Interviewer: What surface does this antibody Fv cover on its target?

Designer: A mostly helical face, with adjoining loops, of a contact-dependent growth inhibition system immunity protein from Priestia. It mixes basic, acidic and nonpolar side chains. Every structure and outcome here is computed, not measured.

Interviewer: The target sequence is MSNQEMKLLRKQFKILNSFLGGIFHQDIESPESTWEEFIDEAIKDDMLILIQEIERFLETELSYQEKEEFIEENCFIYFPAINITPLKWLKQVQDELKRAVDLG

The starting Fv is VH: EVQLVQSGAEVKKPGSSVKVSCKASGGTFRRQTFSWVRQAPGQGLEWMGVILLFNDYIDYAQKFQGRVTITADESTSTAYMELSSLRSEDTAVYYCARIDHKRGLNSIYYWGQGTLVTVSS VL: NFMLTQPHSVSESPGKTVTISCTRSSGDIGRSYVQWYQQRPGSAPTTVIYRNNERPSGVPDRFSGSIDSSSNSASLTISGLKTEDEADYYCQSHGRLTYRTVFGGGTKLTVL

Co-folded model of the target and the binder:
Amino acid sequence: MSNQEMKLLRKQFKILNSFLGGIFHQDIESPESTWEEFIDEAIKDDMLILIQEIERFLETELSYQEKEEFIEENCFIYFPAINITPLKWLKQVQDELKRAVDLG
Amino acid sequence: EVQLVQSGAEVKKPGSSVKVSCKASGGTFRRQTFSWVRQAPGQGLEWMGVILLFNDYIDYAQKFQGRVTITADESTSTAYMELSSLRSEDTAVYYCARIDHKRGLNSIYYWGQGTLVTVSS
Amino acid sequence: NFMLTQPHSVSESPGKTVTISCTRSSGDIGRSYVQWYQQRPGSAPTTVIYRNNERPSGVPDRFSGSIDSSSNSASLTISGLKTEDEADYYCQSHGRLTYRTVFGGGTKLTVL
Repeated sequence: MSNQEMKLLRKQFKILNSFLGGIFHQDIESPESTWEEFIDEAIKDDMLILIQEIERFLETELSYQEKEEFIEENCFIYFPAINITPLKWLKQVQDELKRAVDLG
Repeated sequence: EVQLVQSGAEVKKPGSSVKVSCKASGGTFRRQTFSWVRQAPGQGLEWMGVILLFNDYIDYAQKFQGRVTITADESTSTAYMELSSLRSEDTAVYYCARIDHKRGLNSIYYWGQGTLVTVSS
Repeated sequence: NFMLTQPHSVSESPGKTVTISCTRSSGDIGRSYVQWYQQRPGSAPTTVIYRNNERPSGVPDRFSGSIDSSSNSASLTISGLKTEDEADYYCQSHGRLTYRTVFGGGTKLTVL
């Protein structure tokens, strides 16, 4: 996608963009340890907001490749090293958030 | 080694604009996060906004929304803050600062030397 | 959005202990990290506490940070006060899924 399309998507999905780049930043030790720290400290209201933002993103009219590009370009995870596609990873994040909210 | 070197002091008239530069060294510029903070004489620190260069995330404090623009130029490793429609109340030292994510999500750790902007008629 | 409230000034004698409070107006202070900055006249701020209670290299262990969830506040404690500790101190925190940052109003520490 173009640089301008990417800029518009970053604004449209500001909370998801902040989560991707802010939590999974350049200095993380690993994606797994980063996720464990995040979910341990997360509060219910923030998780609910993020769940809804991810759902809006998954429902948006972007191709599979465009959704994958958005996730990959906006975080520091090298997805081949953790043997999962960006989009499948994000769906797992959403599922884990939903489970964490239900347990609380 | 992280260093942030800001442009020199400026004297401005009300209604004009100022653009403060912040030249960064140390590390890959595109991977850095810059915050802008100001301090009026005898007053406290006031957050203005942030830019994450990696994913172009930009956010501004509500007070400055519509008057502040934060940008960066990768070719010169320089971040910029522009404040428009200047008033005397905008007289302050303007700091660029860099977040060190290892010390927390929004842990401002590296500070430029500050740029005094004086707005007077 | 939230505010962080600090006392305007505190004073104490050398060798004694002082505590500077930082109260968050809304949202749980324990769900975000609190940083503390020291600023001497004419200088940029420097970090004395990050991630609620951690010290950068070179900051003496007489500086400590804590969180009190019941009062929704953070505290900077400086024991064994020295005259060189006389400075302005700012707390800082942020929203959980954003980089939006709030500074406290600042506290002038006087060492008499």

How do we tell the chains apart?

Designer: H: and L: mark the binder's heavy and light chains, and target residues have no prefix. Numbering runs sequentially along each chain. Each design is built on, and compared with, the best so far, the incumbent.

Interviewer: Is H:Leu105→Arg, in CDR-H3, worth pursuing for binding?

Designer: Yes, it is predicted to bind better and becomes the incumbent. Leucine rests against the target's Gly22, while the longer arginine also reaches Ile23. Elsewhere, the H:Ile58 backbone gains a hydrogen bond to Lys14, and L:Arg100 no longer sits near that like charge. The gain may come from both wider contact and less repulsion.

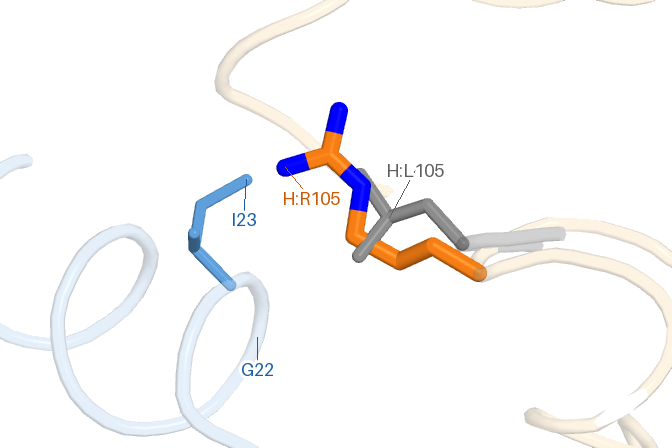
H:Leu105→Arg, with the old side chain gray, the new one orange, and target residues Gly22 and Ile23 blue. In every panel, a dashed line is a polar contact in that particular model; only those that persist from model to model count as bonds in the text.

Interviewer: Is H:Gln32→Leu, in CDR-H1, harmful or helpful to the complex?

Designer: Neither; it is predicted to be roughly neutral, so the incumbent stays. Neither side chain makes lasting contact with the target, which probably explains why the change in polarity matters so little.

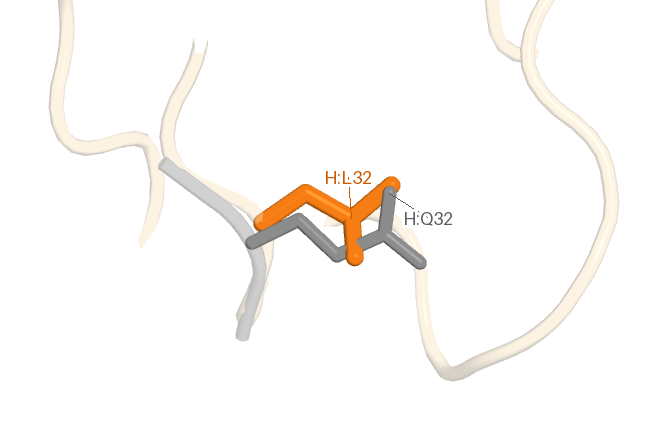
H:Gln32→Leu, with no target residue near enough to be drawn.

Interviewer: Is the interaction likely to be reinforced by H:Asn55→Ser, in CDR-H2?

Designer: No, it is predicted to be severely undermined. Asparagine lies against Asn17 and Asn74 and hydrogen-bonds to Asn17's side chain and backbone, while its own backbone bonds to Arg10 and Asn17. With serine, the Fv cannot be placed reliably on the target. I infer that a short hydroxyl cannot sustain the amide's network.

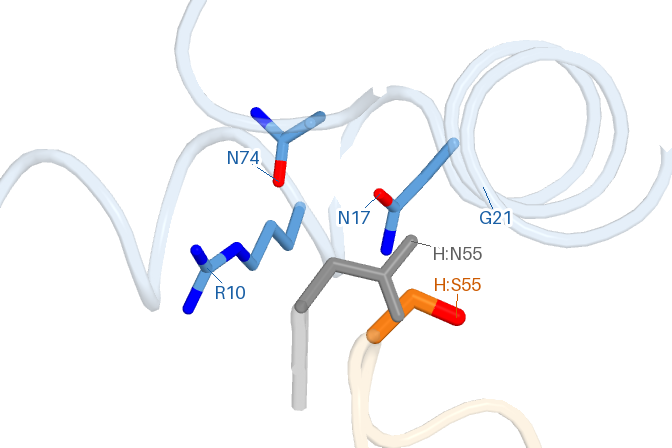
H:Asn55→Ser beside target residues Arg10, Asn17, Gly21 and Asn74.

Interviewer: Describe the binding consequence of L:Leu97→Trp, in CDR-L3.

Designer: Decline, as modelled. Leucine nestles against Phe38, Asp46 and Leu50, with a hydrogen bond from its backbone to Ser18. Tryptophan trades all that for contact with Ile15, and H:Asp59 stops leaning on Lys14. The indole is probably too bulky for the space leucine fills.

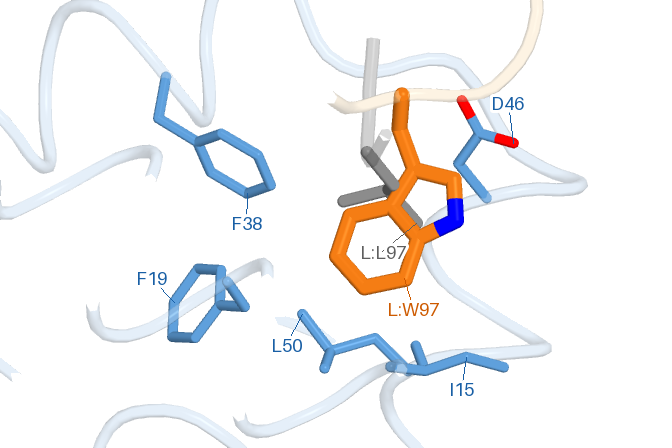
L:Leu97→Trp among target residues Ile15, Phe19, Phe38, Asp46 and Leu50.

Interviewer: What's the effect on binding of H:Phe54→Ser, in CDR-H2?

Designer: Negative, and the predicted drop is large. The phenyl ring spans Asn74, Cys75 and Phe76, whereas serine reaches only Phe76. L:Arg96 also loses its packing against Glu41. This stretch of the target seems to need a broad surface lying across it.

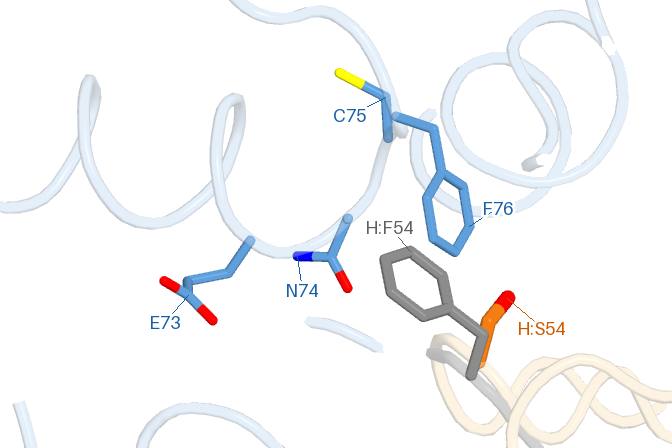
H:Phe54→Ser next to target residues Glu73, Asn74, Cys75 and Phe76.

Interviewer: Does H:Phe54→Gln strengthen or weaken the complex?

Designer: It weakens it in the prediction, so phenylalanine stays. Glutamine also keeps only the Phe76 contact, although L:Leu97 picks up Ile49. A flexible polar chain, even one longer than serine, appears a poor substitute for a flat nonpolar ring.

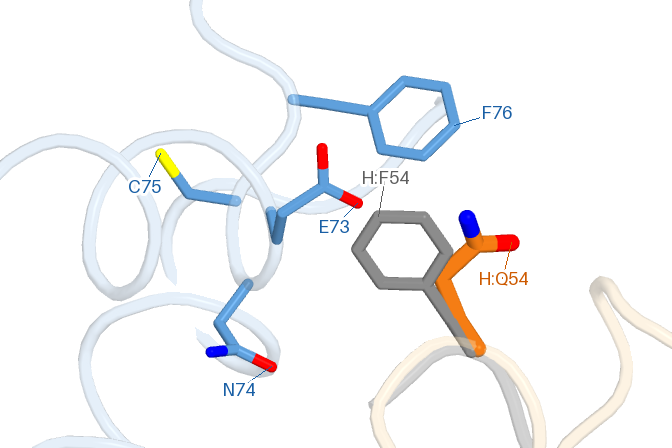
H:Phe54→Gln next to target residues Glu73, Asn74, Cys75 and Phe76.

Interviewer: Is L:Tyr99→Gly, in CDR-L3, worth pursuing?

Designer: Yes, it is expected to bind better, and it joins H:Arg105 in the incumbent. Tyrosine sits against Gly22, while glycine only grazes Ser18. Around it, H:Arg105 gains a hydrogen bond to the Ser18 backbone but leaves Ile23, and L:Leu97 exchanges Phe38 for Ile15 and Phe19. L:Arg31 loses a hydrogen bond to the Glu41 backbone. Removing the ring may give neighbouring side chains room to settle more favorably.

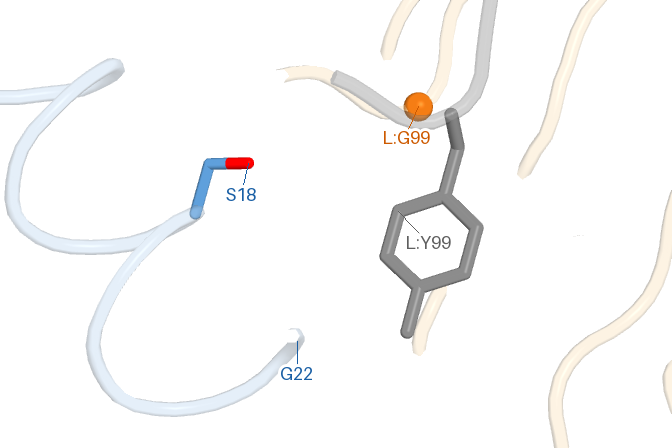
L:Tyr99→Gly near target residues Ser18 and Gly22.

Interviewer: In the same loop, is L:Arg96→Asn harmful or helpful?

Designer: Very harmful, by the prediction. Arginine lies along Glu41 and forms a salt bridge with it, but the short, neutral asparagine merely brushes Asp46. H:Arg105 shifts to bridge Glu41 and touch Ile23, giving up Gly22 and its hydrogen bonds to Ser18, and L:Leu97 regains Phe38. It looks as though Glu41 wants a positive partner, and borrowing one from the heavy chain is costly.

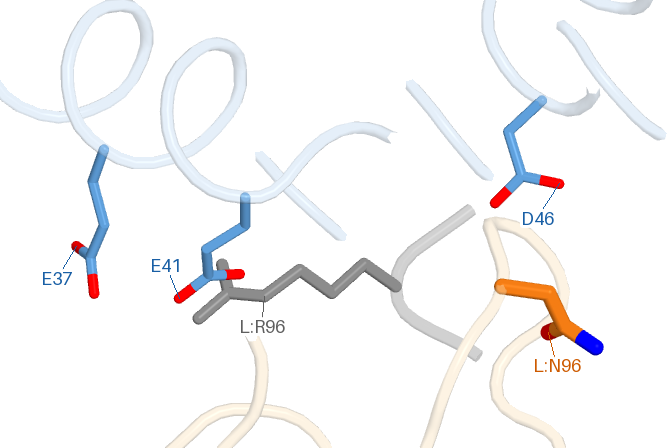
L:Arg96→Asn with target residues Glu37, Glu41 and Asp46.

Interviewer: Is H:Arg31→Leu, in CDR-H1, likely to reinforce the interaction?

Designer: No, it is expected to undermine it badly. Leucine still touches Gln26 and Phe76, but the hydrogen bond from this position's backbone to Gln26 disappears. H:Leu52 also leaves Gly21, and H:Arg105 loses its bonds to Ser18. Leucine has the same backbone as arginine, so I suspect the swap changes how the heavy chain sits.

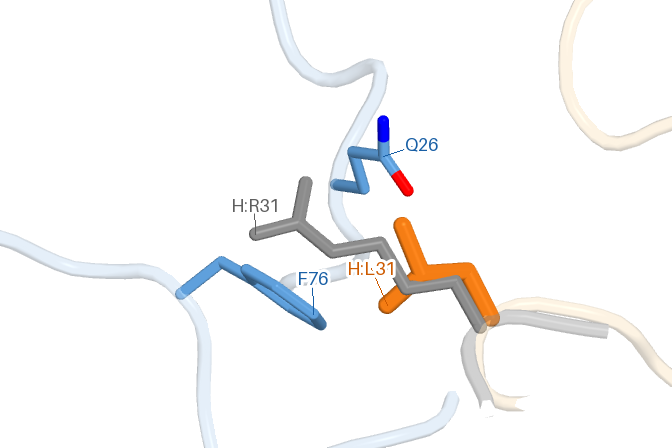
H:Arg31→Leu beside target residues Gln26 and Phe76.

Interviewer: Give me a verdict on the binding consequence of H:Phe54→Tyr.

Designer: Decline is the prediction. In this incumbent, phenylalanine covers Glu73 as well as Asn74, Cys75 and Phe76. Tyrosine keeps all but Glu73, and L:Arg31 recovers its bond to the Glu41 backbone. Those small shifts don't fully explain the result, but alongside serine and glutamine it suggests a site that prefers a wholly nonpolar ring.

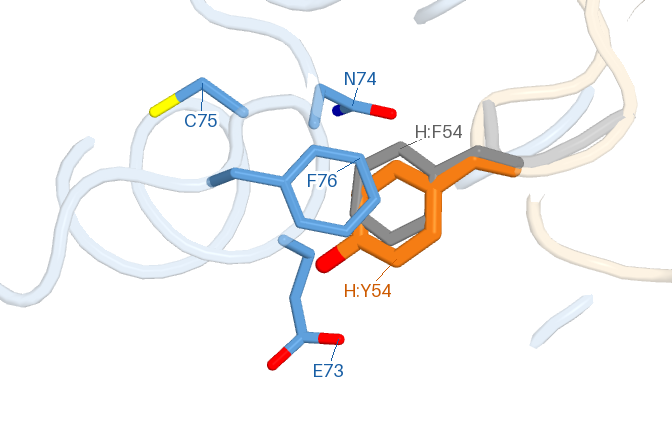
H:Phe54→Tyr next to target residues Glu73, Asn74, Cys75 and Phe76.

Interviewer: What effect does H:Tyr57→Val, also in CDR-H2, have on binding?

Designer: A negative one, as computed. Tyrosine lies on Lys14 and Ser18, and valine on Asn17 and Ser18. The H:Asp59 salt bridge to Lys14 goes, as do hydrogen bonds from H:Asn55 to Arg10 and from H:Arg105 to the Ser18 backbone. New salt bridges, H:Arg105 to Glu41 and L:Arg31 to Asp40, don't compensate, nor does L:Leu97 touching Phe38. The ring may help hold this loop against the target's basic patch.

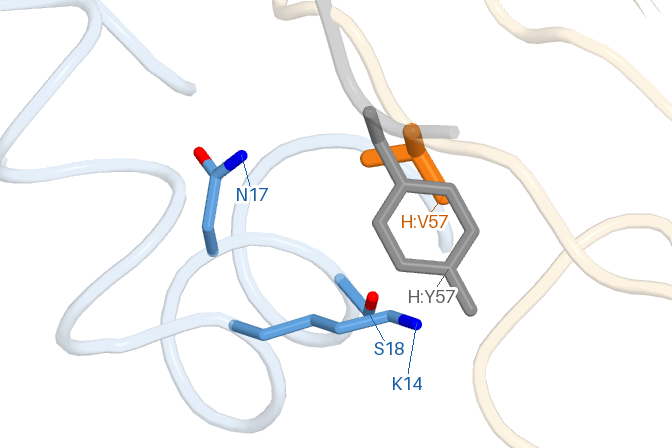
H:Tyr57→Val with target residues Lys14, Asn17 and Ser18.

Interviewer: Does L:Gly95→Arg, in CDR-L3, strengthen or weaken the complex?

Designer: It strengthens the modelled complex and is carried into the incumbent. Glycine has no persistent contact, whereas arginine reaches Asp46, lies against it and forms a salt bridge. The likely benefit is a new charge pair that costs no existing contact.

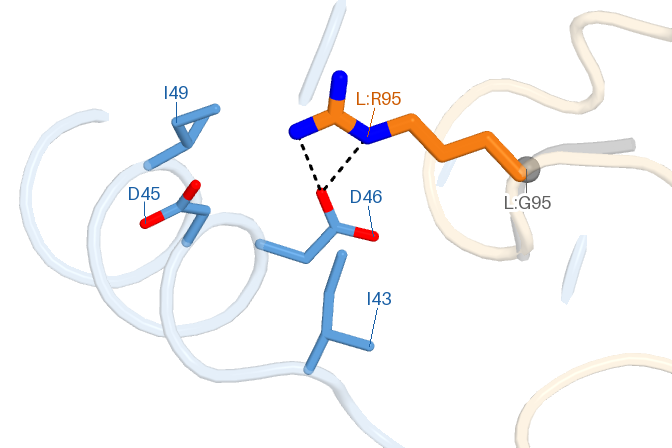
L:Gly95→Arg near target residues Ile43, Asp45, Asp46 and Ile49.

Interviewer: Is the L:Leu97→His design worth pursuing?

Designer: No, it is predicted to bind far worse. Leucine now sits among Ile15, Phe19, Asp46, Ile49 and Leu50, its backbone still bonded to Ser18. Histidine yields no trustworthy arrangement of the complex, so its contacts are unknown. A polar ring presumably suits this largely hydrophobic pocket poorly.

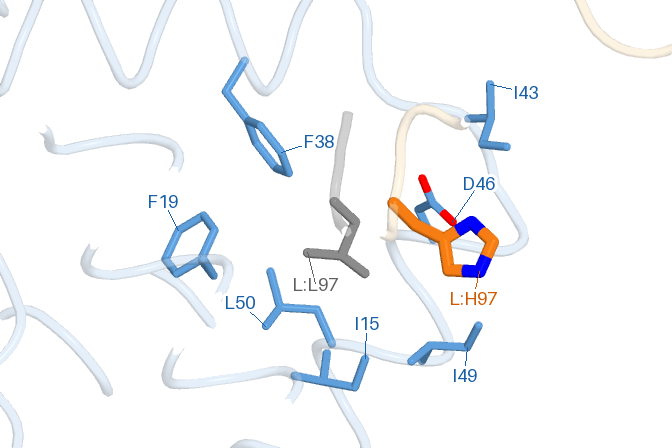
L:Leu97→His, laid onto the incumbent's pose, among target residues including Ile15, Phe19, Asp46, Ile49 and Leu50.

Interviewer: Does H:Asn55→Asp help or harm the complex?

Designer: It harms it greatly in the prediction. As with serine, no dependable binding position emerges. Aspartate has nearly asparagine's shape, but it adds a charge and lacks the amide's hydrogen-bond donor. Both swaps point to the amide's bonding with Asn17 as the probable requirement.

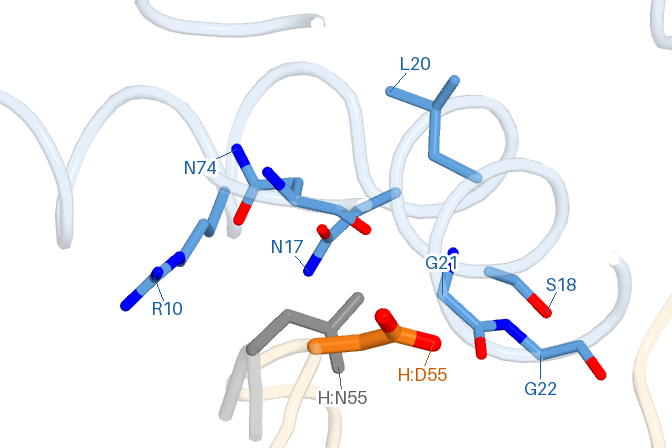
H:Asn55→Asp, laid onto the incumbent's pose, with target residues including Arg10, Asn17, Ser18 and Asn74.

Interviewer: Next door, is H:Asp56→Asn likely to reinforce the interaction?

Designer: No, predicted binding stays about the same, and the incumbent stands. Aspartate forms a salt bridge with Arg10, while asparagine only skims Arg10 and Asn17, and H:Leu52 loses touch with Gly21. That bridge apparently adds little, perhaps because water competes for both charges.

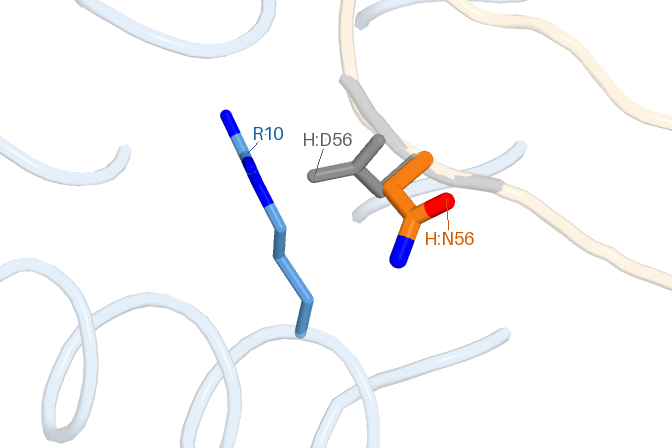
H:Asp56→Asn beside target residue Arg10.

Interviewer: Which design ranks best overall?

Designer: The one combining H:Leu105→Arg, L:Tyr99→Gly and L:Gly95→Arg. It is predicted to bind far better than the starting Fv, with a confidently modelled interface.

Its sequence is VH: EVQLVQSGAEVKKPGSSVKVSCKASGGTFRRQTFSWVRQAPGQGLEWMGVILLFNDYIDYAQKFQGRVTITADESTSTAYMELSSLRSEDTAVYYCARIDHKRGRNSIYYWGQGTLVTVSS VL: NFMLTQPHSVSESPGKTVTISCTRSSGDIGRSYVQWYQQRPGSAPTTVIYRNNERPSGVPDRFSGSIDSSSNSASLTISGLKTEDEADYYCQSHRRLTGRTVFGGGTKLTVL

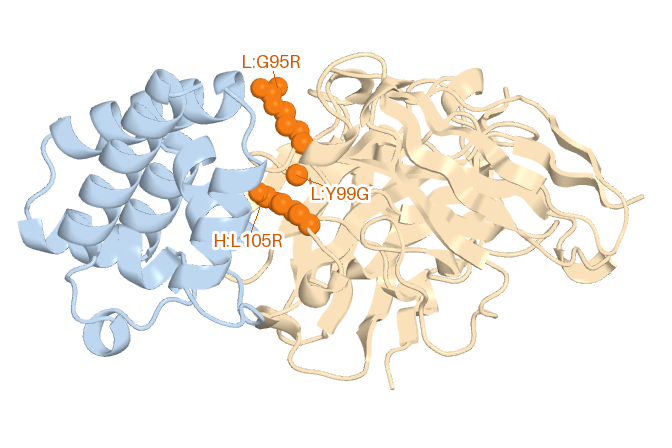
The whole final complex, with the target pale blue, the binder pale orange, and the changes at H:Arg105, L:Arg95 and L:Gly99 as orange spheres.

Interviewer: So what does this target want from a binder?

Designer: The predictions favor well-fitted nonpolar side chains at two sites: H:Phe54 across the stretch from Glu73 to Phe76, and L:Leu97 in the pocket by Ile15, Phe19 and Leu50. Along the helix bearing Lys14 and Asn17, they favor the amide of H:Asn55 and the ring of H:Tyr57. They also favor arginines, with L:Arg95 and L:Arg96 paired to Asp46 and Glu41, H:Arg31 by Gln26, and H:Arg105 by Ser18, where L:Gly99 seems to leave useful room.

H:Gln32 and H:Asp56 each tolerate the one swap tried. What the predictions advise against is shrinking H:Phe54 or making it polar, putting bulky or polar rings in place of L:Leu97, giving up the H:Asn55 amide, and trading H:Tyr57, H:Arg31 or L:Arg96 for shorter, uncharged side chains.